# Replacements in a nanobody directed at a DUF2489 protein

The target is a DUF2489 domain-containing protein from Xanthomonadaceae, possibly a single domain of it: MTQHMSHEEYIQSVRTRVVEICSGILDGTFPVLEGCRLLSSLRWEAQVDQSDTDFDTFTAIDSETDALPIGEVRRNWDPEALQALEPEIRSATEWASSLALPACKAVVQRFGA

The starting binder is a nanobody (VHH): QVQLVESGGGSVQPGESLRLSCQASGRTVSDLSMAWYRQAPGKQRELVARIFTNGIIIYGDSAWGRFTISRDNTRNTVYLQMTSLNVEDTAVYYCNGKPKFRAGPGDSGDYWGRGTQVTVSS

Co-folded model of the target and the binder:
């Protein structure tokens, strides 16, 4: 159960989560597609500017890949269907990484200072 | 089949402007994530600008503030407006198109144009 926390403490907790996700993408410990989806969803709560190009990148990646079964939704899929999609998911992951890594570096620098 | 044909390259002096065009056939540009890349001699290919299927635009570091990507669906064409050109912008510029990913048999490959040369020299 969450305790009552200040608005500023909540925003900082979200920004800490953003840095953790970005850092995991950068060091290969967090899946880039799931990470971009989460980062896009956290944009408002982290109080990121509407014109933020790094978060625009995460949102664009999420939009381009939103038909793919990633994260928890995968457990609702037939395992053989998931296996057949692995080449497409791998291709999307490679494509997404080329765009997301620079954005993640920038976000960590901005939020981790 | 999908074809991407770049045009508008040429030789210009530093400080001048140039507009590149990429006309697509075989596919609607609005169904693709469209991009411009460039490659200077001895360098790796780098992203200049991308406009995603949902309309979000991103720019590479070298293009920020000087270049603008746009899409004209009626002409099935994507443009790169380049301003304040300098000698470091000399490169072959390539048009790229990438389909949205799908949960099924899909076109997993990128489409590439042959490129257009931009040369900036005094």
């Amino acid at each position: 159960m969450t305790q009552h926390m200040s608005h500023e403490e909540y925003i900082q907790s979200v920004r800490t989560r953003v840095v953790e996700i970005c850092s995991g993408i950068l060091d290969g410990t967090f899946p880039v597609l799931e990470g971009c989806r989460l980062l896009s969803s956290l944009r408002w709560e982290a109080q990121v500017d509407q014109s933020d190009t790094d978060f625009d990148t995460f949102t664009a990646i999420d939009s381009e890949t939103d038909a793919l079964p990633i994260g928890e939704v995968r457990r609702n899929w037939d395992p053989e269907a998931l296996q057949a999609l692995e080449p497409e998911i791998r291709s999307a992951t490679e494509w997404a990484s080329s765009l997301a890594l620079p954005a993640c570096k920038a976000v960590v620098q901005r939020f981790g200072a | 089949q999908v074809q991407l044909v770049e045009s508008g390259g040429g030789s210009v002096q530093p400080g001048e402007s140039l507009r590149l065009s990429c006309q697509a056939s075989g596919r609607t540009v609005s169904d693709l994530s469209m991009a411009w890349y460039r490659q200077a001699p001895g360098k790796q290919r780098e992203l200049v600008a991308r406009i995603f299927t949902n309309g979000i635009i991103i720019y590479g570091d070298s293009a920020w503030g000087r270049f603008t990507i746009s899409r004209d669906n009626t002409r099935n064409t994507v443009y790169l407006q380049m301003t304040s050109l300098n000698v470091e912008d000399t490169a072959v510029y390539y048009c790229n198109g990438k389909p949205k990913f799908r949960a099924g048999p899909g076109d997993s490959g990128d489409y590439w144009g042959r490129g257009t040369q931009v040369t900036v020299s005094s």

The site is mostly helical. Binder CDR2 lies against the target stretch from D56 to E64 and reaches W95 and L99. CDR3 meets target E64, T65, the loop residues D66 and L68, and the helical face from E88 to W95.

All structures and binding outcomes here are computed predictions, and none comes from an experiment. Both chains are numbered sequentially, without an antibody numbering scheme. Replacements are always in the binder, and each design is compared with its parent sequence, the best one up to that point.

## Design 1: N54→Y

When it comes to N54→Y, predicted binding gets much worse. In CDR2, N54 only grazes target A60, S63 and E64, while tyrosine rests against S63. That contact does not explain the loss. Asparagine followed by glycine often suits a tight turn, so the replacement may disturb the loop's shape.

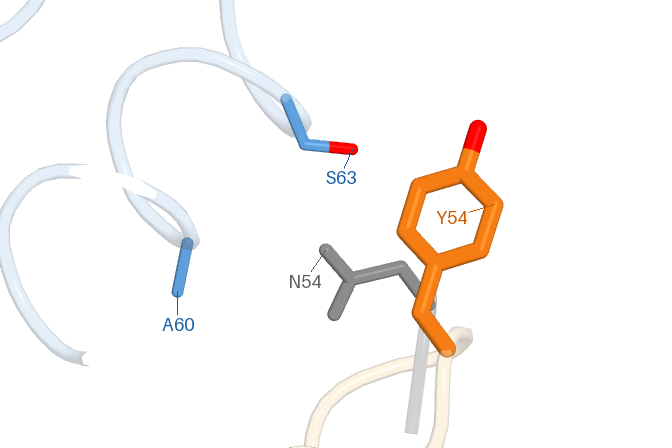
N54→Y beside target A60 and S63, with the old side chain gray, the new one orange and target residues blue. Throughout, dashed lines are the polar contacts of just the one model drawn; the text counts only contacts that most of the models share.

## Design 2: F52→Y, I56→L and F101→G

Once F52→Y, I56→L and F101→G are combined, binding is expected to fall sharply, and the model cannot place the binder reliably. In the parent sequence, F52 lies against target A60, E64, W95 and L99, and I56 against D56, T59 and A60. Binder F101 makes a backbone-to-backbone hydrogen bond with target E64 and contacts T65, L68, E88, S91, A92 and W95. Glycine removes that broadly engaged ring, a plausible cost, although the replacements cannot be judged separately.

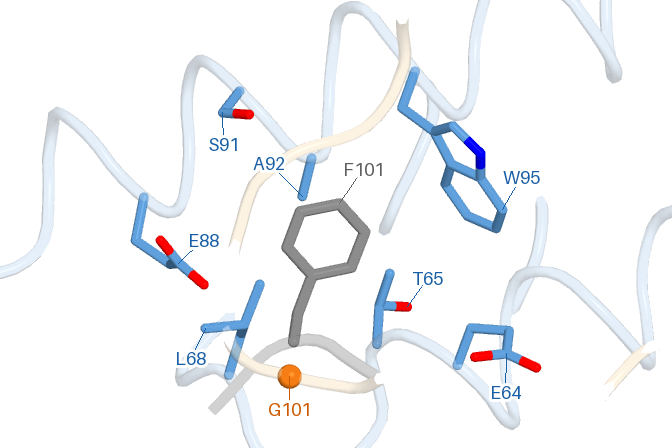
F101→G, overlaid on the parent pose, with target E64, T65, L68, E88, S91, A92 and W95.

## Design 3: R50→Y, F52→W and S108→D

Looking at R50→Y, F52→W and S108→D, the predicted verdict is strongly unfavorable, with no dependable binding pose. Binder R50 has no consistent target contact, and S108 only brushes target E88. F52 is the most engaged of these residues, and tryptophan may be too large for its place by target A60 and W95, but this design does not isolate that effect.

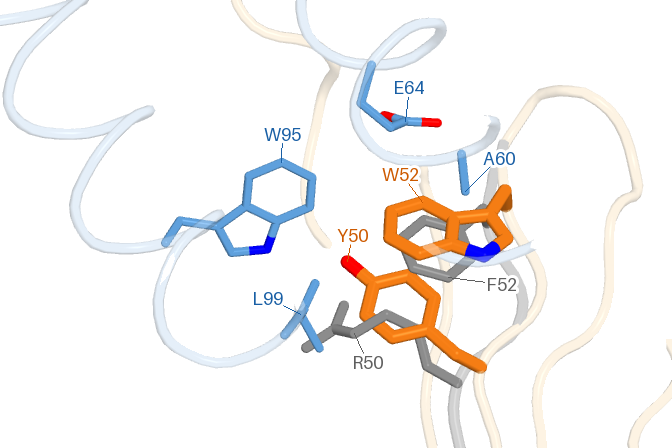
F52→W and R50→Y with target A60, E64, W95 and L99.

## Design 4: S108→N

By the model's reckoning, the S108→N variant binds about as well as the parent sequence. The CDR3 serine has only a marginal contact with target E88, and asparagine has no persistent one, so little seems to be at stake. The starting sequence remains the parent.

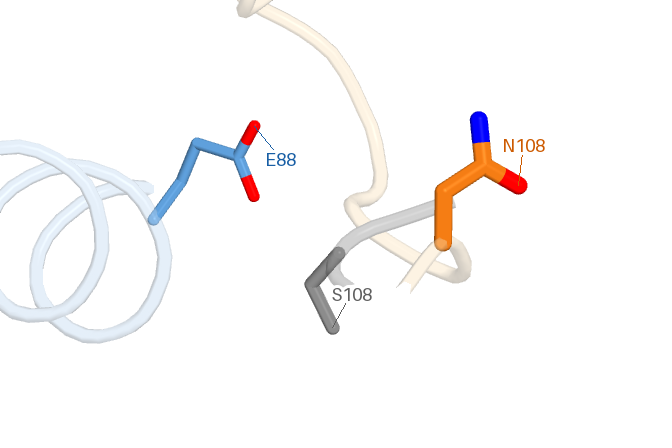
S108→N near target E88.

## Design 5: T53→M, K100→W and A103→L

With T53→M, K100→W and A103→L, the binder is predicted to hold the target far less firmly, and its placement becomes uncertain. Binder T53 hydrogen-bonds to target E64 through both backbone and side chain. Binder K100 lies against E64 and forms a salt bridge with target D66, while A103 skims target A67, L68, W77 and L85. Every replacement adds bulk, and a hydroxyl and a positive charge disappear beside acidic residues. Any of these changes could contribute.

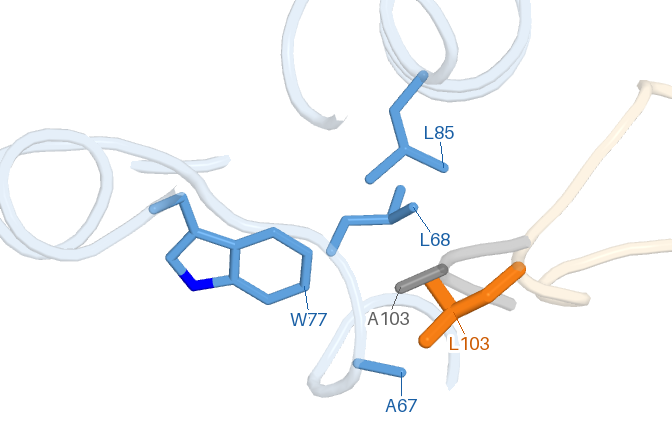
A103→L with target A67, L68, W77 and L85.

## Design 6: I56→H

In the computational screen, I56→H is predicted to strengthen binding. Isoleucine offers only nonpolar contact with target D56, T59 and A60. Histidine sits against target T53, D56, T57 and A60, and hydrogen-bonds to the backbone of T53 and T57 and to the T57 side chain. A ring that both packs and hydrogen-bonds appears better matched to this polar stretch of helix.

Elsewhere, binder N54 settles against target A60 and binder A103 against target W77, while the salt bridge from binder K100 to target D66 is lost. H56 is carried forward.

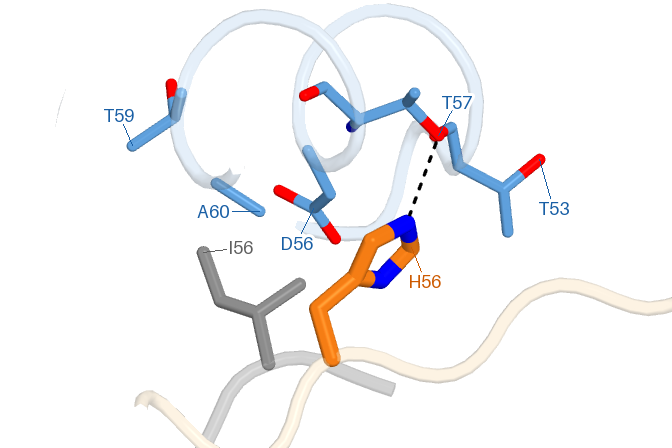
I56→H with target T53, D56, T57, T59 and A60.

## Design 7: N54→I

For N54→I, predicted binding gets much worse, and no reliable pose emerges. N54 now rests against target A60, which might seem to invite a hydrophobic residue. However, isoleucine fares poorly, as tyrosine does, suggesting that the turn needs asparagine's compact polar side chain or its backbone flexibility.

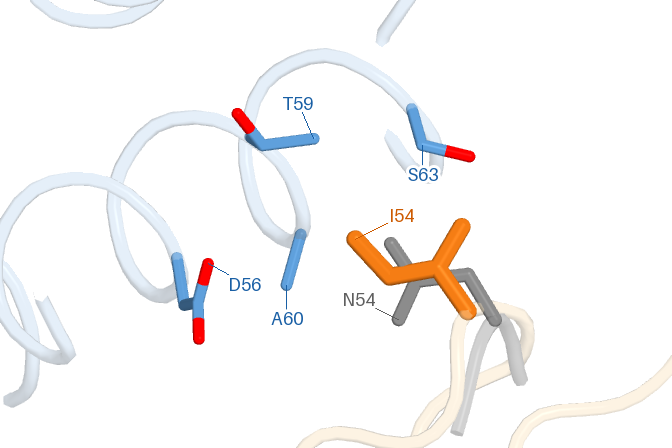
N54→I with target D56, T59, A60 and S63.

## Design 8: N54→V, H56→I and G106→P

Once N54→V, H56→I and G106→P are introduced, binding is expected to drop far below that of the parent sequence, and the pose is unresolved. Valine replaces the asparagine next to target A60, and isoleucine cannot make histidine's hydrogen bonds to target T53 and T57. G106 has no lasting target contact, though proline would constrain CDR3. The earlier single replacements make positions 54 and 56 likely contributors, while the effect of proline is unknown.

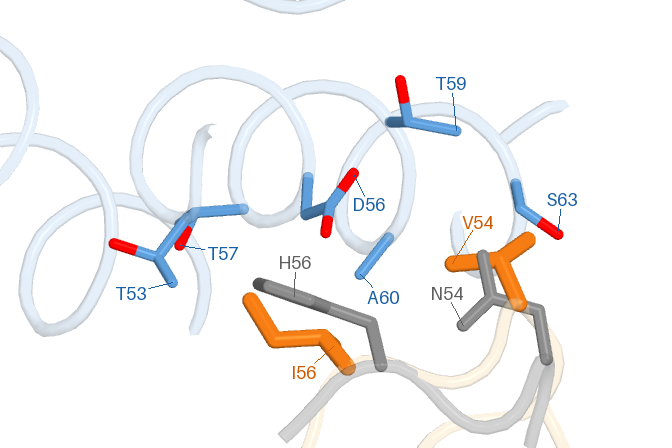
H56→I and N54→V with target T53, D56, T57, T59, A60 and S63.

## Design 9: K98→V

Looking at K98→V, the computed verdict is heavily unfavorable, and the binder has no well-defined placement. In this parent sequence, K98 makes only glancing contact with target S91 and W95, too little to explain the loss. It sits at the base of CDR3, so its effect may depend on the surrounding binder residues.

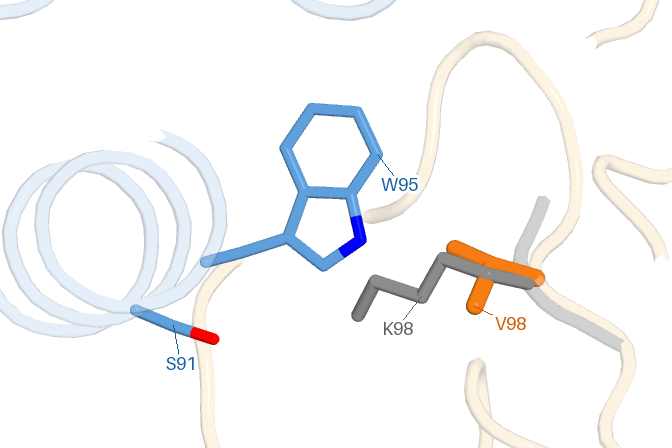
K98→V, overlaid on the parent pose, with target S91 and W95.

## Design 10: T53→I

By the model's reckoning, the T53→I variant is a stronger binder than the parent sequence. Isoleucine keeps the backbone hydrogen bond and the packing against target E64, but gives up threonine's side-chain hydrogen bond. Binder S33, in CDR1, now hydrogen-bonds to E64, and the salt bridge from binder K100 to target D66 returns. Binder A103 loses its contact with target W77.

The hydroxyl is therefore dispensable, perhaps because S33 takes over its role while isoleucine preserves the branched shape. I53 joins H56 in the parent sequence.

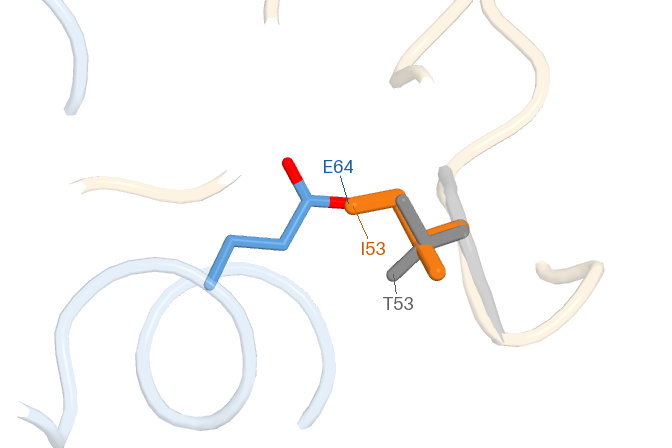
T53→I beside target E64.

## Design 11: S108→T

With S108→T, the binder is predicted to hold the target about as firmly as before. Threonine packs against target E88 and hydrogen-bonds to it, where serine only brushes it. A bond at the edge of the interface may gain little over bonding to water. S108 is retained.

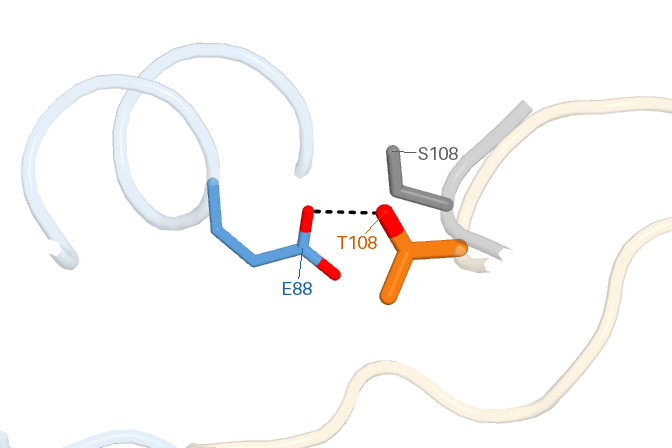
S108→T beside target E88.

## Design 12: N54→I

In the screen, N54→I on the parent sequence carrying I53 is predicted to weaken binding greatly. Asparagine still lies against target A60, and isoleucine again leaves the pose undetermined. The repeated result suggests a requirement of position 54 that holds with either threonine or isoleucine next door.

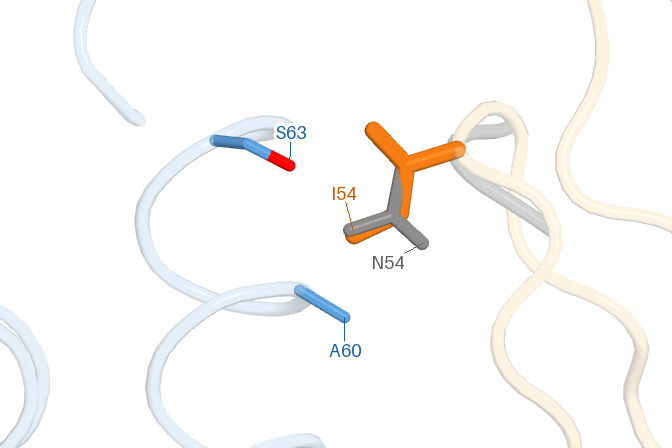
N54→I, overlaid on the parent pose, with target A60 and S63.

## Design 13: K98→E

When it comes to K98→E, modelled binding gets far worse, with no trustworthy pose. K98 now packs against target W95. Glutamate shortens the side chain and brings negative charge toward an acidic site. Because neutral valine also fares badly as a single replacement, charge repulsion is unlikely to be the whole explanation.

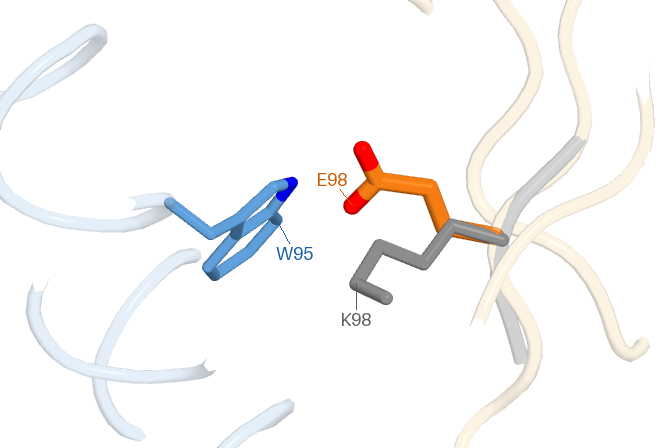
K98→E, overlaid on the parent pose, with target W95.

## Design 14: R50→L, K98→V and P99→G

Once R50→L, K98→V and P99→G are made together, binding is expected to increase relative to the parent sequence. L50 contacts target L99, as arginine does in the parent, and V98 takes over lysine's contact with target W95. Neither proline nor glycine at binder position 99 touches the target consistently. The backbone of binder S108 gains a hydrogen bond to target E88, and binder F52 no longer packs against target E64.

Nonpolar side chains plausibly suit the W95 and L99 patch, and glycine may let CDR3 adjust. Yet K98→V alone is strongly unfavorable in design 9, so valine appears to need the accompanying replacements, the intervening T53→I, or both. No single replacement can be credited, and all three are carried forward.

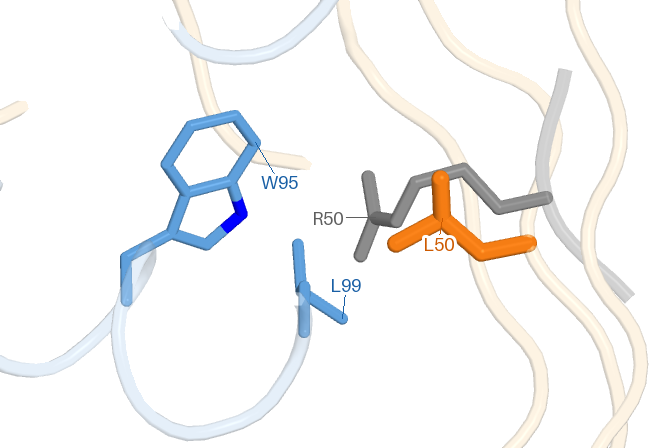
R50→L with target W95 and L99.

## Design 15: L50→R, F52→K and F101→L

Looking at L50→R, F52→K and F101→L, the predicted verdict is very unfavorable, and the binder cannot be positioned with confidence. L50 contacts target L99, and F52 now lies among target A60, I61, W95 and L99, so the CDR2 replacements put charges against a nonpolar surface. Leucine at 101 could keep the backbone bond to target E64 but may fill less of the space between target L68, A92 and W95. The individual costs are not separable.

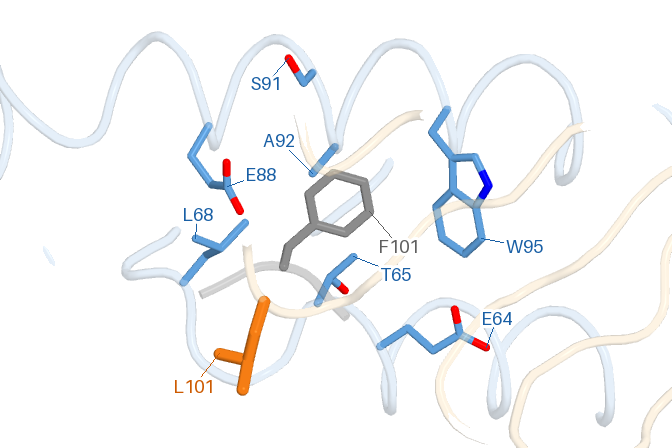
F101→L, overlaid on the parent pose, with target E64, T65, L68, E88, S91, A92 and W95.

## Design 16: F52→H

By the model's reckoning, the F52→H variant is a much weaker binder, with no settled pose. Histidine is smaller and more polar than phenylalanine. The hydrogen-bonding ability that seems useful at binder position 56 probably goes unsatisfied among the nonpolar side chains of target A60, I61, W95 and L99.

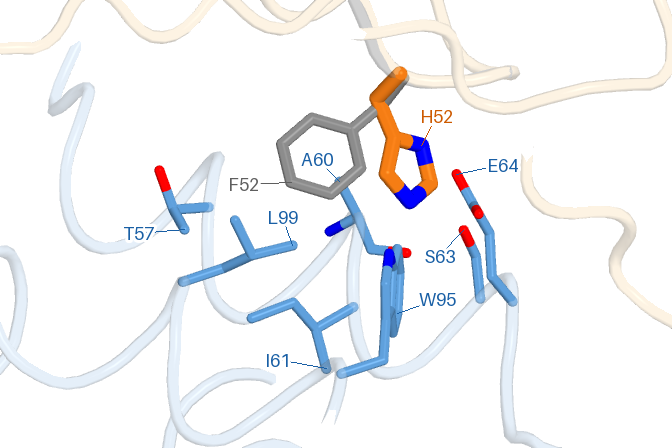
F52→H, overlaid on the parent pose, with target T57, A60, I61, S63, E64, W95 and L99.

## Design 17: F52→Y

With F52→Y, the binder is predicted to hold the target much less firmly, again without a reliable pose. Tyrosine adds only a hydroxyl to the ring that contacts target A60, I61, W95 and L99. Together with the histidine result, this suggests a snug, nonpolar pocket with little tolerance for polar atoms.

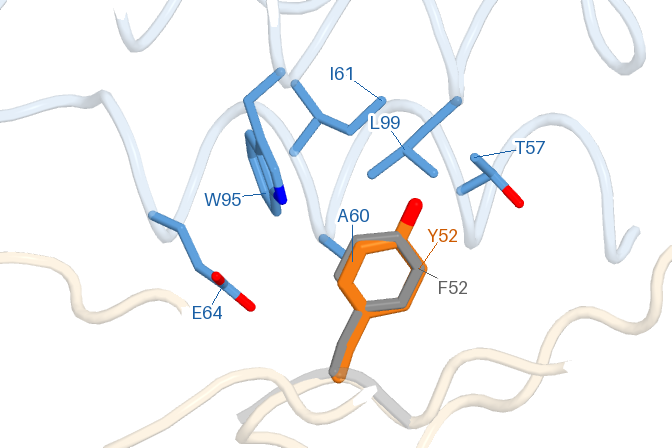
F52→Y, overlaid on the parent pose, with target T57, A60, I61, E64, W95 and L99.

## Design 18: S108→D

In the screen, S108→D is predicted to leave binding roughly unchanged. The backbone hydrogen bond to target E88 gives way to a close approach between negative charges. Binder F52 gains contact with target T57, and binder A103 loses contact with target L85. As with asparagine and threonine, the change matters little, probably because this position is peripheral. S108 stays.

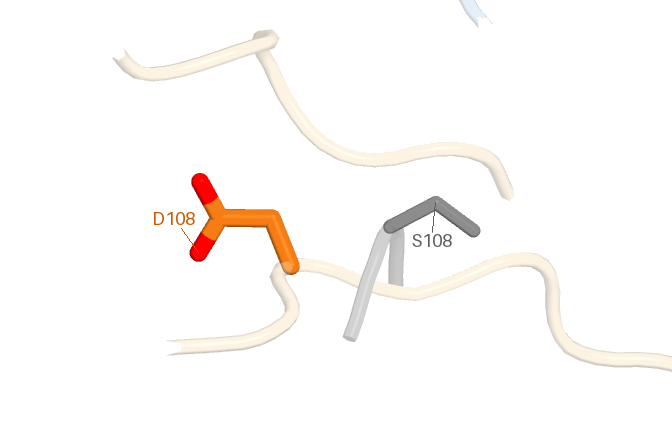
S108→D, with the parent binder overlaid on the new pose and no target residue near enough to be drawn.

## The resulting binder

The best sequence overall is that of design 14: QVQLVESGGGSVQPGESLRLSCQASGRTVSDLSMAWYRQAPGKQRELVALIFINGHIIYGDSAWGRFTISRDNTRNTVYLQMTSLNVEDTAVYYCNGVGKFRAGPGDSGDYWGRGTQVTVSS

It carries R50→L, T53→I, I56→H, K98→V and P99→G. It is predicted to bind far better than the starting nanobody, and its interface is modelled with confidence.

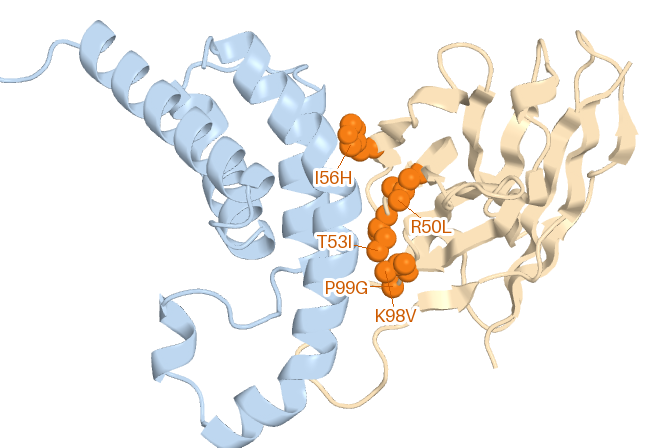
The final complex, with the target pale blue, the binder pale orange and the side chains that differ from the start as orange spheres.

## What the predictions favor for this target

The predictions favor nonpolar side chains over target W95 and L99. Binder F52 occupies the center of this patch, with L50 and I58 against L99 and V98 against W95. Binder F101 spans the neighboring surface around target L68 and A92. Both designs that replace it do poorly, although each also alters F52.

The polar parts of the site favor matched partners. Binder H56 hydrogen-bonds to target T53 and T57. Target E64 is held by binder S33 and the backbones of I53 and F101, with isoleucine preferred over threonine at binder position 53. Binder K100 pairs with target D66, and the backbones of binder R102 and S108 bond to target E88.

The predictions argue against polar rings at binder position 52, against bulky or branched hydrophobic residues in place of N54, and against replacing K98 alone with valine or glutamate. Valine there is supported only alongside L50, I53 and G99. Position 108 accepts serine, asparagine, threonine or aspartate with little predicted difference.